User: A histidine on one strand of Natterin-3, from Zophobas morio, meets both a helix and a loop of a 63-residue minibinder. What can mutations teach about this site?

Target: MRDTAILKIQNEHHLKEKQGGIVAKLERGIHNLKSHIKRQESEEDHHWVYFTTLWDSPLPKNIVQGGVDVDGHAIYVGRAHYSGDLLPIKVIPEKKAGFAAYNCKEHQLCNFEVLCAKNVSWVLSHGGHTHRGALKGGHTSTGESLYIGRVHHEGSLTVGKIHPSHHVCYIPFGGEEIAYSEYEVLVLRA

Starting binder: MLSREEAARLILEIAKEFLPKARSEEERYAIIYRATFAFLDELGIGDDTDEFFEEVMEEYRSQ

Structure prediction before any mutation:
Amino acid sequence: MRDTAILKIQNEHHLKEKQGGIVAKLERGIHNLKSHIKRQESEEDHHWVYFTTLWDSPLPKNIVQGGVDVDGHAIYVGRAHYSGDLLPIKVIPEKKAGFAAYNCKEHQLCNFEVLCAKNVSWVLSHGGHTHRGALKGGHTSTGESLYIGRVHHEGSLTVGKIHPSHHVCYIPFGGEEIAYSEYEVLVLRA
Amino acid sequence: MLSREEAARLILEIAKEFLPKARSEEERYAIIYRATFAFLDELGIGDDTDEFFEEVMEEYRSQ
Repeated sequence: MRDTAILKIQNEHHLKEKQGGIVAKLERGIHNLKSHIKRQESEEDHHWVYFTTLWDSPLPKNIVQGGVDVDGHAIYVGRAHYSGDLLPIKVIPEKKAGFAAYNCKEHQLCNFEVLCAKNVSWVLSHGGHTHRGALKGGHTSTGESLYIGRVHHEGSLTVGKIHPSHHVCYIPFGGEEIAYSEYEVLVLRA
Repeated sequence: MLSREEAARLILEIAKEFLPKARSEEERYAIIYRATFAFLDELGIGDDTDEFFEEVMEEYRSQ
């Protein structure tokens, strides 16, 4: 059945054999979609849940709060694809938005995933370092892993992305992408 | 190589396997978003998630 679906897609969209890299990516995409759907069961120590701010929805069970904004609104942990990256983001349902740090700026999103987990901890780190058990929250377009961080900034505790090769945690705040060399890392408890 | 419109149609073709199980419009959005997410991650298209997901949803509504 998977082979039939791939052949149908190739025929309908005229994908040629010399585009074998694209076909392999389609096969991985189908595999990942099926795995993603099946892994939404409660047996995992964490999972990602679609969340949108297009309408009012209750927060999913075990949503992970990472901090608090300057005006007292809760900040939750999310992720979203942006400009070729998969980015850890801050999610503020009270503001009907998620916020991503990318290319020196803060970007607003309405559709993303939120992290749900029963047991997490936040561990101090610095210089792009993480810890054993750190949750991978995303990756760059070139495949470098990004991790989930948070930083005290101007009266907030703000969720952001740890970029190991840049030696910092970036946070989206006030329209900007702001870098810190000291931060907390989200770690899944064993 | 793939246009945004062509990619949206491919994503919906894959999502068609899962859509009959949806019991609400929220579940349909979730299924299509997950398909979009999986293909953005594999295909490396450099668009914003919101912009591309809306393109996929526009294609879905036209059917």

Expert: That is the target's His81, part of a strand surface that shares the site with the target's helices. All structures and binding changes here are computed, and none is measured. Each mutant is compared with the baseline, the best design up to that point.

User: What does R34K do? The binder's Arg34, in helix 2, rests against the target's His36 and Gln40.

Expert: It is predicted to improve binding and becomes the baseline. The lysine forms a salt bridge with the target's Glu113 and a hydrogen bond to its Trp48 backbone. These polar contacts probably outweigh a salt bridge lost at the binder's Glu17.

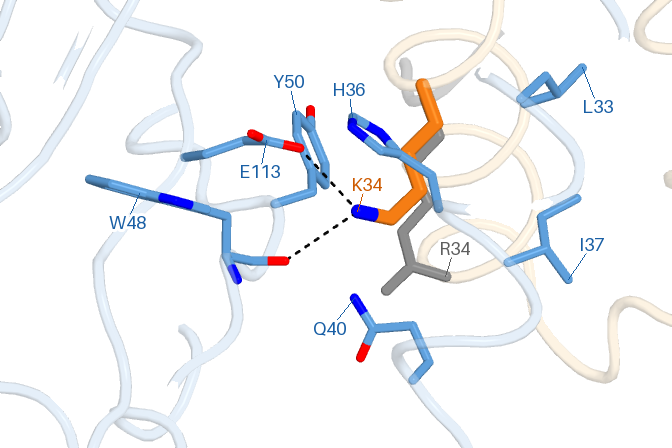
R34K near the target's His36, Trp48 and Glu113, with the old side chain gray, the new one orange and target residues blue. Only one of the repeated predictions is pictured each time, with dashes for its possible hydrogen bonds; only those that persist from model to model count as bonds in the text.

User: What about G46P? The binder's loop residue Gly46 only grazes the target's Ser83 and Gly84.

Expert: Predicted affinity is far lower, and no reliable complex emerges. Proline restricts the backbone, so the loop may need a shape that glycine allows.

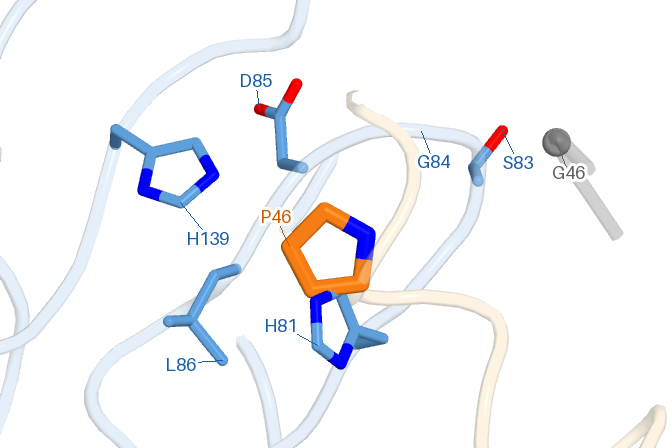
G46P laid onto the earlier pose, near the target's Ser83 and Gly84.

User: And F39M, D48K and D50Q? The binder's Phe39 covers the target's Leu26, Gly29 and Ile30, while Asp48 touches the target's Tyr82. The binder's Asp50 meets the target's Leu109 and hydrogen-bonds to its Cys110 and Asn111.

Expert: Computed binding goes down. Methionine loses the target's Ile30, lysine shifts to its Gly84, and glutamine bonds to its His81 and Asn111 backbones but leaves Cys110. The binder's Phe37 also loses some packing, so no single cause stands out.

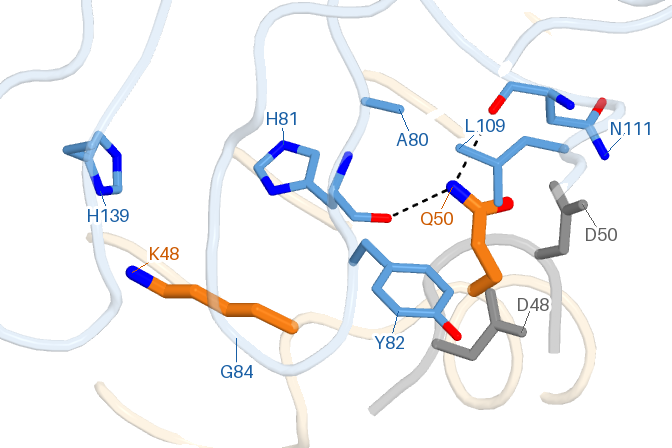
D50Q and D48K near the target's His81, Gly84 and Asn111.

User: How does Y33F fare? The binder's Tyr33 lies against the target's Tyr50, Asn111 and Phe112.

Expert: It is predicted to be harmful. The ring keeps those neighbors and adds the target's Glu113, while the binder's Tyr29 loses the target's Tyr50. The missing hydroxyl has no evident bonding partner, so the cause is unclear.

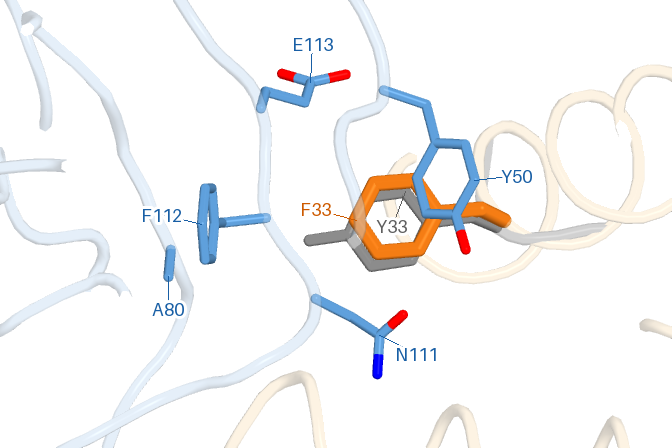
Y33F beside the target's Tyr50, Asn111 and Phe112.

User: Take A38I, D48S and T49S. The binder's Ala38 touches the target's Asn32 and Leu33, its Asp48 touches the target's Tyr82, and its Thr49 bonds to the target's His81 backbone.

Expert: This mutant is predicted to stabilize the complex, and all three mutations join the baseline. Isoleucine extends the packing to the target's Gly29. The binder's Ser48 keeps its partner, and Ser49 adds a backbone-to-backbone hydrogen bond with the target's His81. Fuller packing and a closer loop could both contribute.

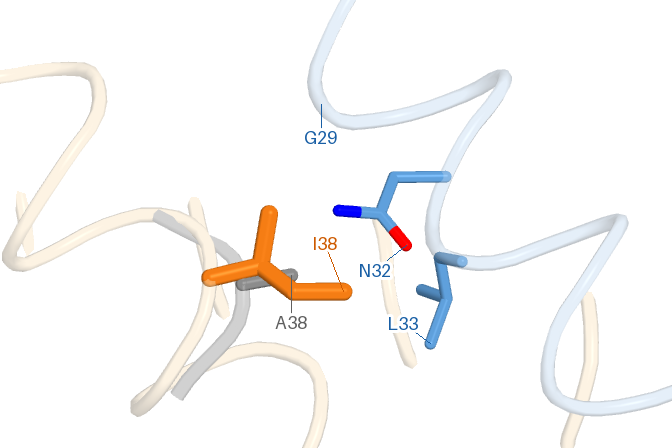
A38I against the target's Gly29, Asn32 and Leu33.

User: What of L10Y, F37M and D47L? The binder's Leu10 contacts the target's Ile9, His13 and Leu26. Its Phe37 sits among the target's Arg79, His81, Leu86 and Glu113, and its Asp47 skims the target's residues 81 to 84.

Expert: Together they are predicted to impair binding severely. Tyrosine loses the target's Leu26, methionine only brushes its His81, and the new leucine remains peripheral. Losing the ring's broad contact is a plausible cause, though it is not isolated.

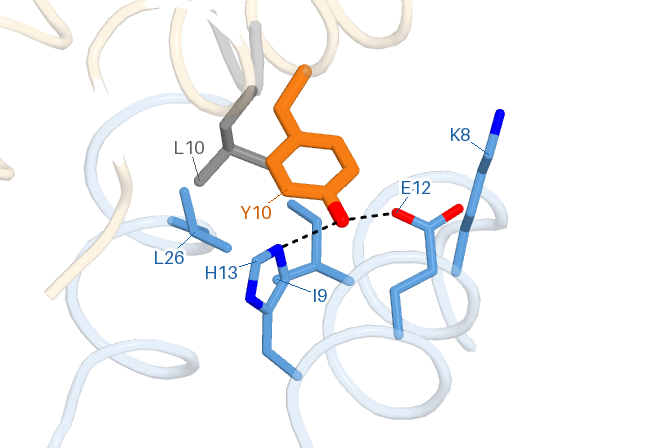
L10Y near the target's Ile9, His13 and Leu26.

User: Consider Y33F, K34S and D50S. The binder's Tyr33 leans on the target's Tyr50 and residues 111 to 113, its Lys34 pairs with the target's Glu113, and its Asp50 bonds to the target's Cys110 and Asn111.

Expert: Computed binding drops sharply, with no dependable placement of the binder. Serine is short and uncharged, so the salt bridge and some hydrogen bonds probably disappear together.

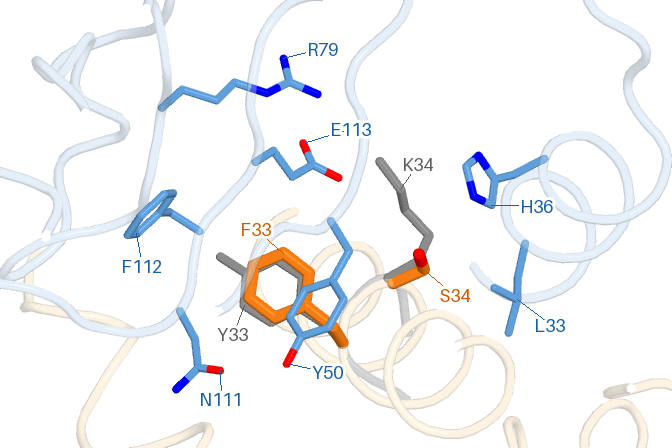
Y33F and K34S laid onto the earlier pose, near the target's Tyr50 and Glu113.

User: And I14W, F18E and D41Q? The binder's Ile14 touches the target's Ile9 and Ile30, its Phe18 covers the target's Leu33, Lys34 and Ile37, and its Asp41 bonds to the target's His81.

Expert: They are predicted to destabilize the complex greatly, leaving its arrangement uncertain. Tryptophan may crowd the helices, and glutamate would put a charge against largely nonpolar neighbors. The glutamine's share is unknown.

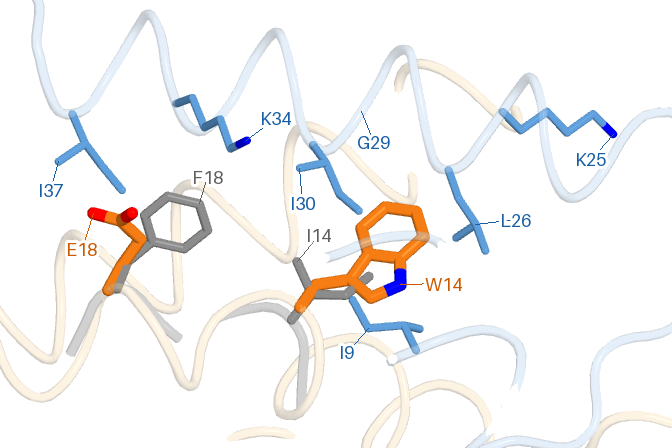
I14W and F18E laid onto the earlier pose, near the target's Ile9, Ile30 and Ile37.

User: What does F37Y do alone, where the binder's ring meets the target's Arg79, His81, Leu86 and Glu113?

Expert: Predicted affinity is much lower. Tyrosine retains only the target's His81 and Leu86. Just a hydroxyl is added, which suggests a spot closely fitted to phenylalanine's shape.

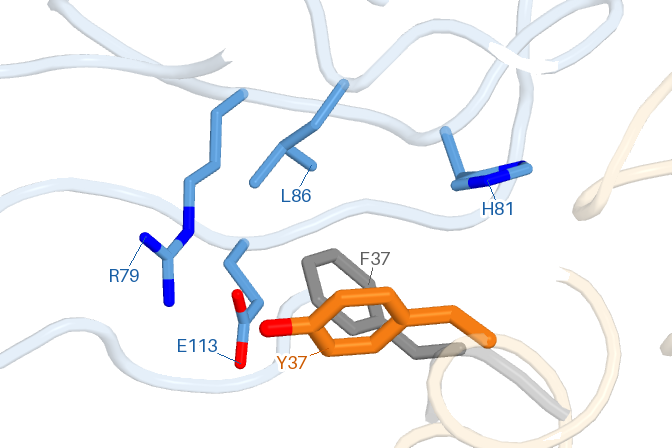
F37Y among the target's Arg79, His81, Leu86 and Glu113.

User: And L10Y alone, replacing the binder's leucine against the target's Ile9, His13 and Leu26?

Expert: It is predicted to be very harmful. Only the contact with the target's Leu26 survives. In both mutants containing it, tyrosine fails to reach all three neighbors, so a compact aliphatic side chain seems to fit better.

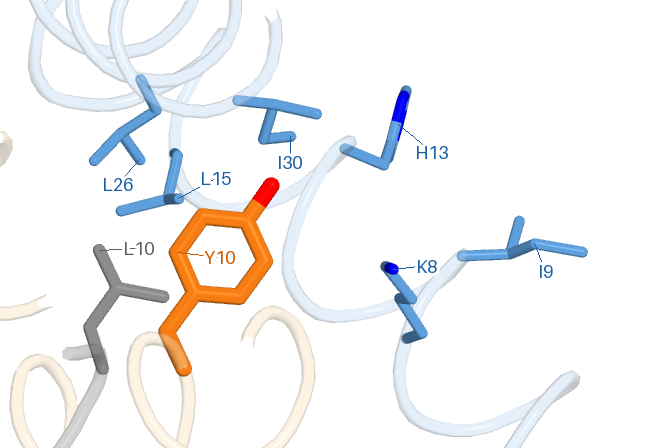
L10Y beside the target's Ile9, His13 and Leu26.

User: How does Y33F behave on this baseline, with the binder's Tyr33 touching the target's Tyr50 and residues 111 to 113?

Expert: Here it is predicted to be harmless but no improvement, so the baseline stays. Phenylalanine keeps every contact. The ring apparently does the packing, and the hydroxyl's value may depend on the surrounding design.

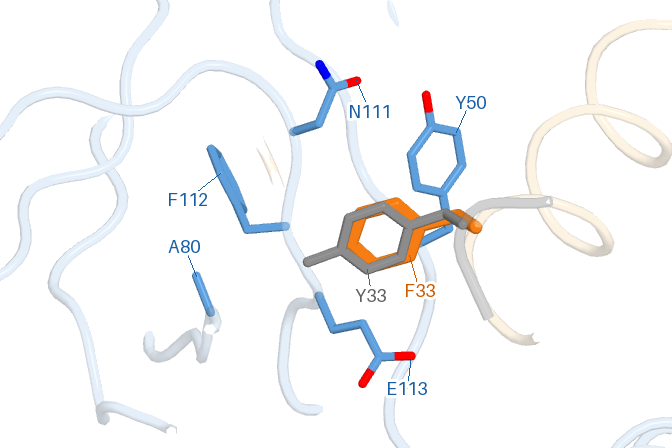
Y33F near the target's Tyr50, Phe112 and Glu113.

User: And G46P on this baseline, where the binder's glycine lightly touches the target's Ser83 and Gly84?

Expert: Computed binding again falls steeply, without a trustworthy pose. With so little direct contact to lose, loop geometry remains the likely explanation.

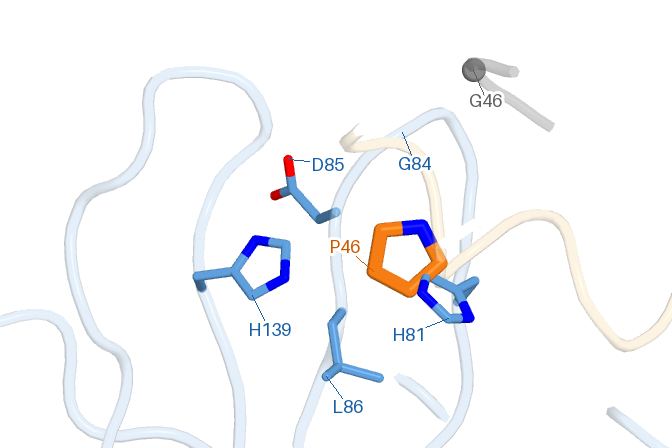
G46P laid onto the earlier pose, near the target's Gly84 and Asp85.

User: What about Y29Q, K34R and F37M? The binder's Tyr29 touches the target's Tyr50 and Trp55, its Lys34 pairs with the target's Glu113, and its Phe37 spans the target's Arg79, His81, Leu86 and Glu113.

Expert: The set is predicted to impair binding heavily. Glutamine keeps both neighbors and bonds to the target's Tyr50. Arginine keeps the salt bridge, so that bond is not unique to lysine. Methionine holds only the target's His81, making it the likeliest of the three culprits.

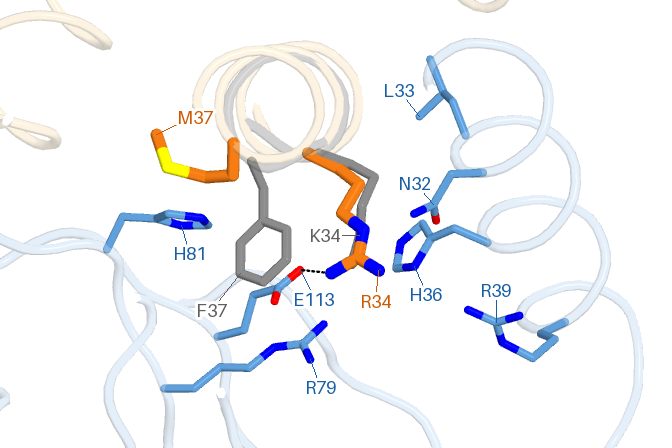
K34R and F37M near the target's His36, His81 and Glu113.

User: Take E13F, A30L and F37W. The binder's Glu13 lies near the target's similarly charged Glu12, its Ala30 touches the target's Tyr50, and its Phe37 has the same neighbors as before.

Expert: Predicted affinity is far lower. The new phenylalanine spreads over the target's Lys8, Ile9, Glu12 and His13, and leucine adds the target's Gln40 and Glu113. Yet tryptophan keeps only the target's His81, and the binder's Asp41 loses its bond there. Added packing apparently cannot offset a poor fit at binder position 37.

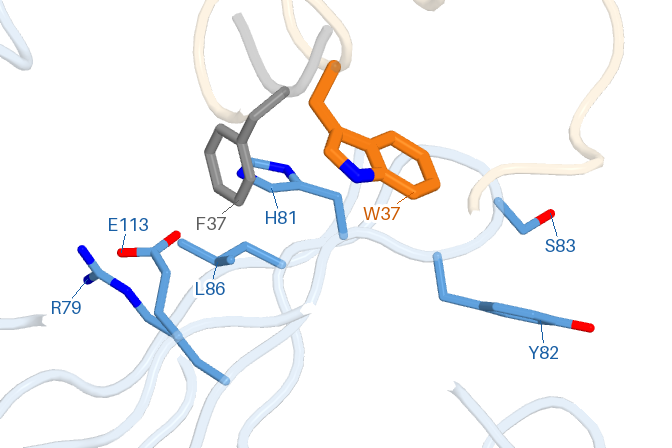
F37W near the target's Arg79, His81 and Leu86.

User: And Y33M, F39T and E42I? The binder's Tyr33 rests by the target's Tyr50, its Phe39 covers the target's Leu26, Gly29 and Ile30, and its Glu42 forms a salt bridge with the target's Arg28.

Expert: This combination is predicted to be strongly destabilizing, and the binder finds no convincing position. Two rings and a charge pair vanish at once, and any of those losses could matter.

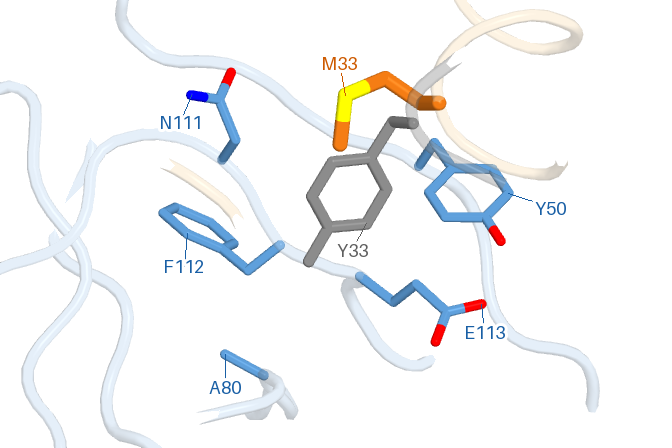
Y33M laid onto the earlier pose, near the target's Tyr50, Asn111 and Phe112.

User: What of I31N, A35L and L43Y? The binder's Ile31 and Ala35 graze the target's Leu33, and its Leu43 grazes the target's Ile22.

Expert: Computed binding goes down. None of the new side chains makes lasting contact with the target, and the binder's Phe18 shifts off the target's Leu33 and Ile37. The mutations may disturb how the binder's own helices fit together.

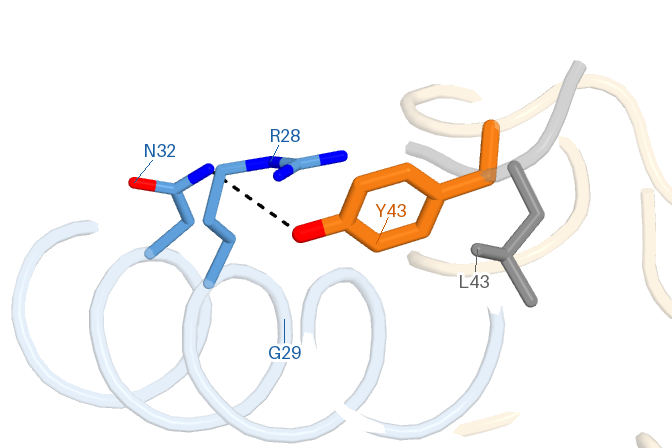
L43Y near the target's Arg28, Gly29 and Asn32, with the old binder laid onto the new pose.

User: And L2A, F39L and L40E? The binder's Leu2 brushes the target's Leu15 and Ile22, its Phe39 covers the target's Leu26, Gly29 and Ile30, and its Leu40 touches the target's His81.

Expert: They are predicted to be helpful and enter the baseline. Leucine keeps only the target's Gly29, while alanine and glutamate have no persistent partners. Elsewhere, the binder's Glu26 gains a hydrogen bond to the target's Ser57, and its Lys34 regains one to the target's Trp48 backbone. The binder may settle differently, but the mutated residues' own contacts do not explain the gain.

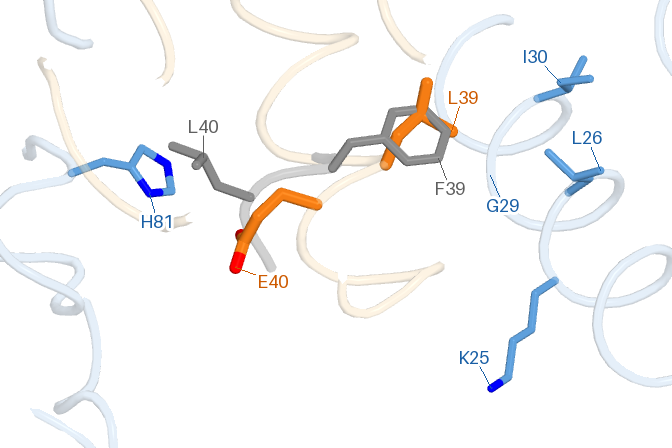
F39L and L40E near the target's Leu26, Gly29 and His81.

User: Which design comes out best?

Expert: That mutant, which carries L2A, R34K, A38I, F39L, L40E, D48S and T49S. Its predicted affinity is far higher than the starting design's, and its interface is modelled with confidence.

Final binder: MASREEAARLILEIAKEFLPKARSEEERYAIIYKATFILEDELGIGDSSDEFFEEVMEEYRSQ

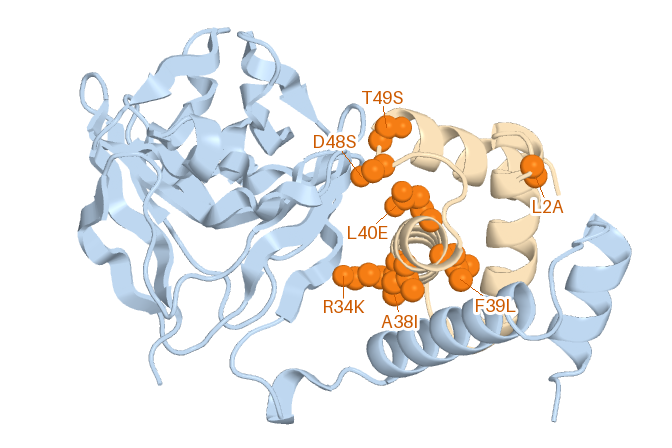
The final complex, with the target pale blue, the binder pale orange and side chains that differ from the start as orange spheres.

User: What does this target want from a binder?

Expert: Along the target's strands, the predictions favor phenylalanine at binder position 37 against the target's His81, an aromatic ring at 33 beside its Tyr50, and lysine at 34 pairing with its Glu113. Along the target's helices, they favor leucine at binder position 10.

Evidence from combined mutations is less certain. It supports nonpolar residues at binder positions 14 and 18, isoleucine at 38, leucine at 39, glutamate at 42 facing the target's Arg28, and serines at 48 and 49 with aspartate at 50 near the target's His81.

The predictions argue against proline at binder position 46, tyrosine at 10, and tyrosine at 37, where methionine and tryptophan also look unsuitable. Here a close fit seems to count for more than added bulk.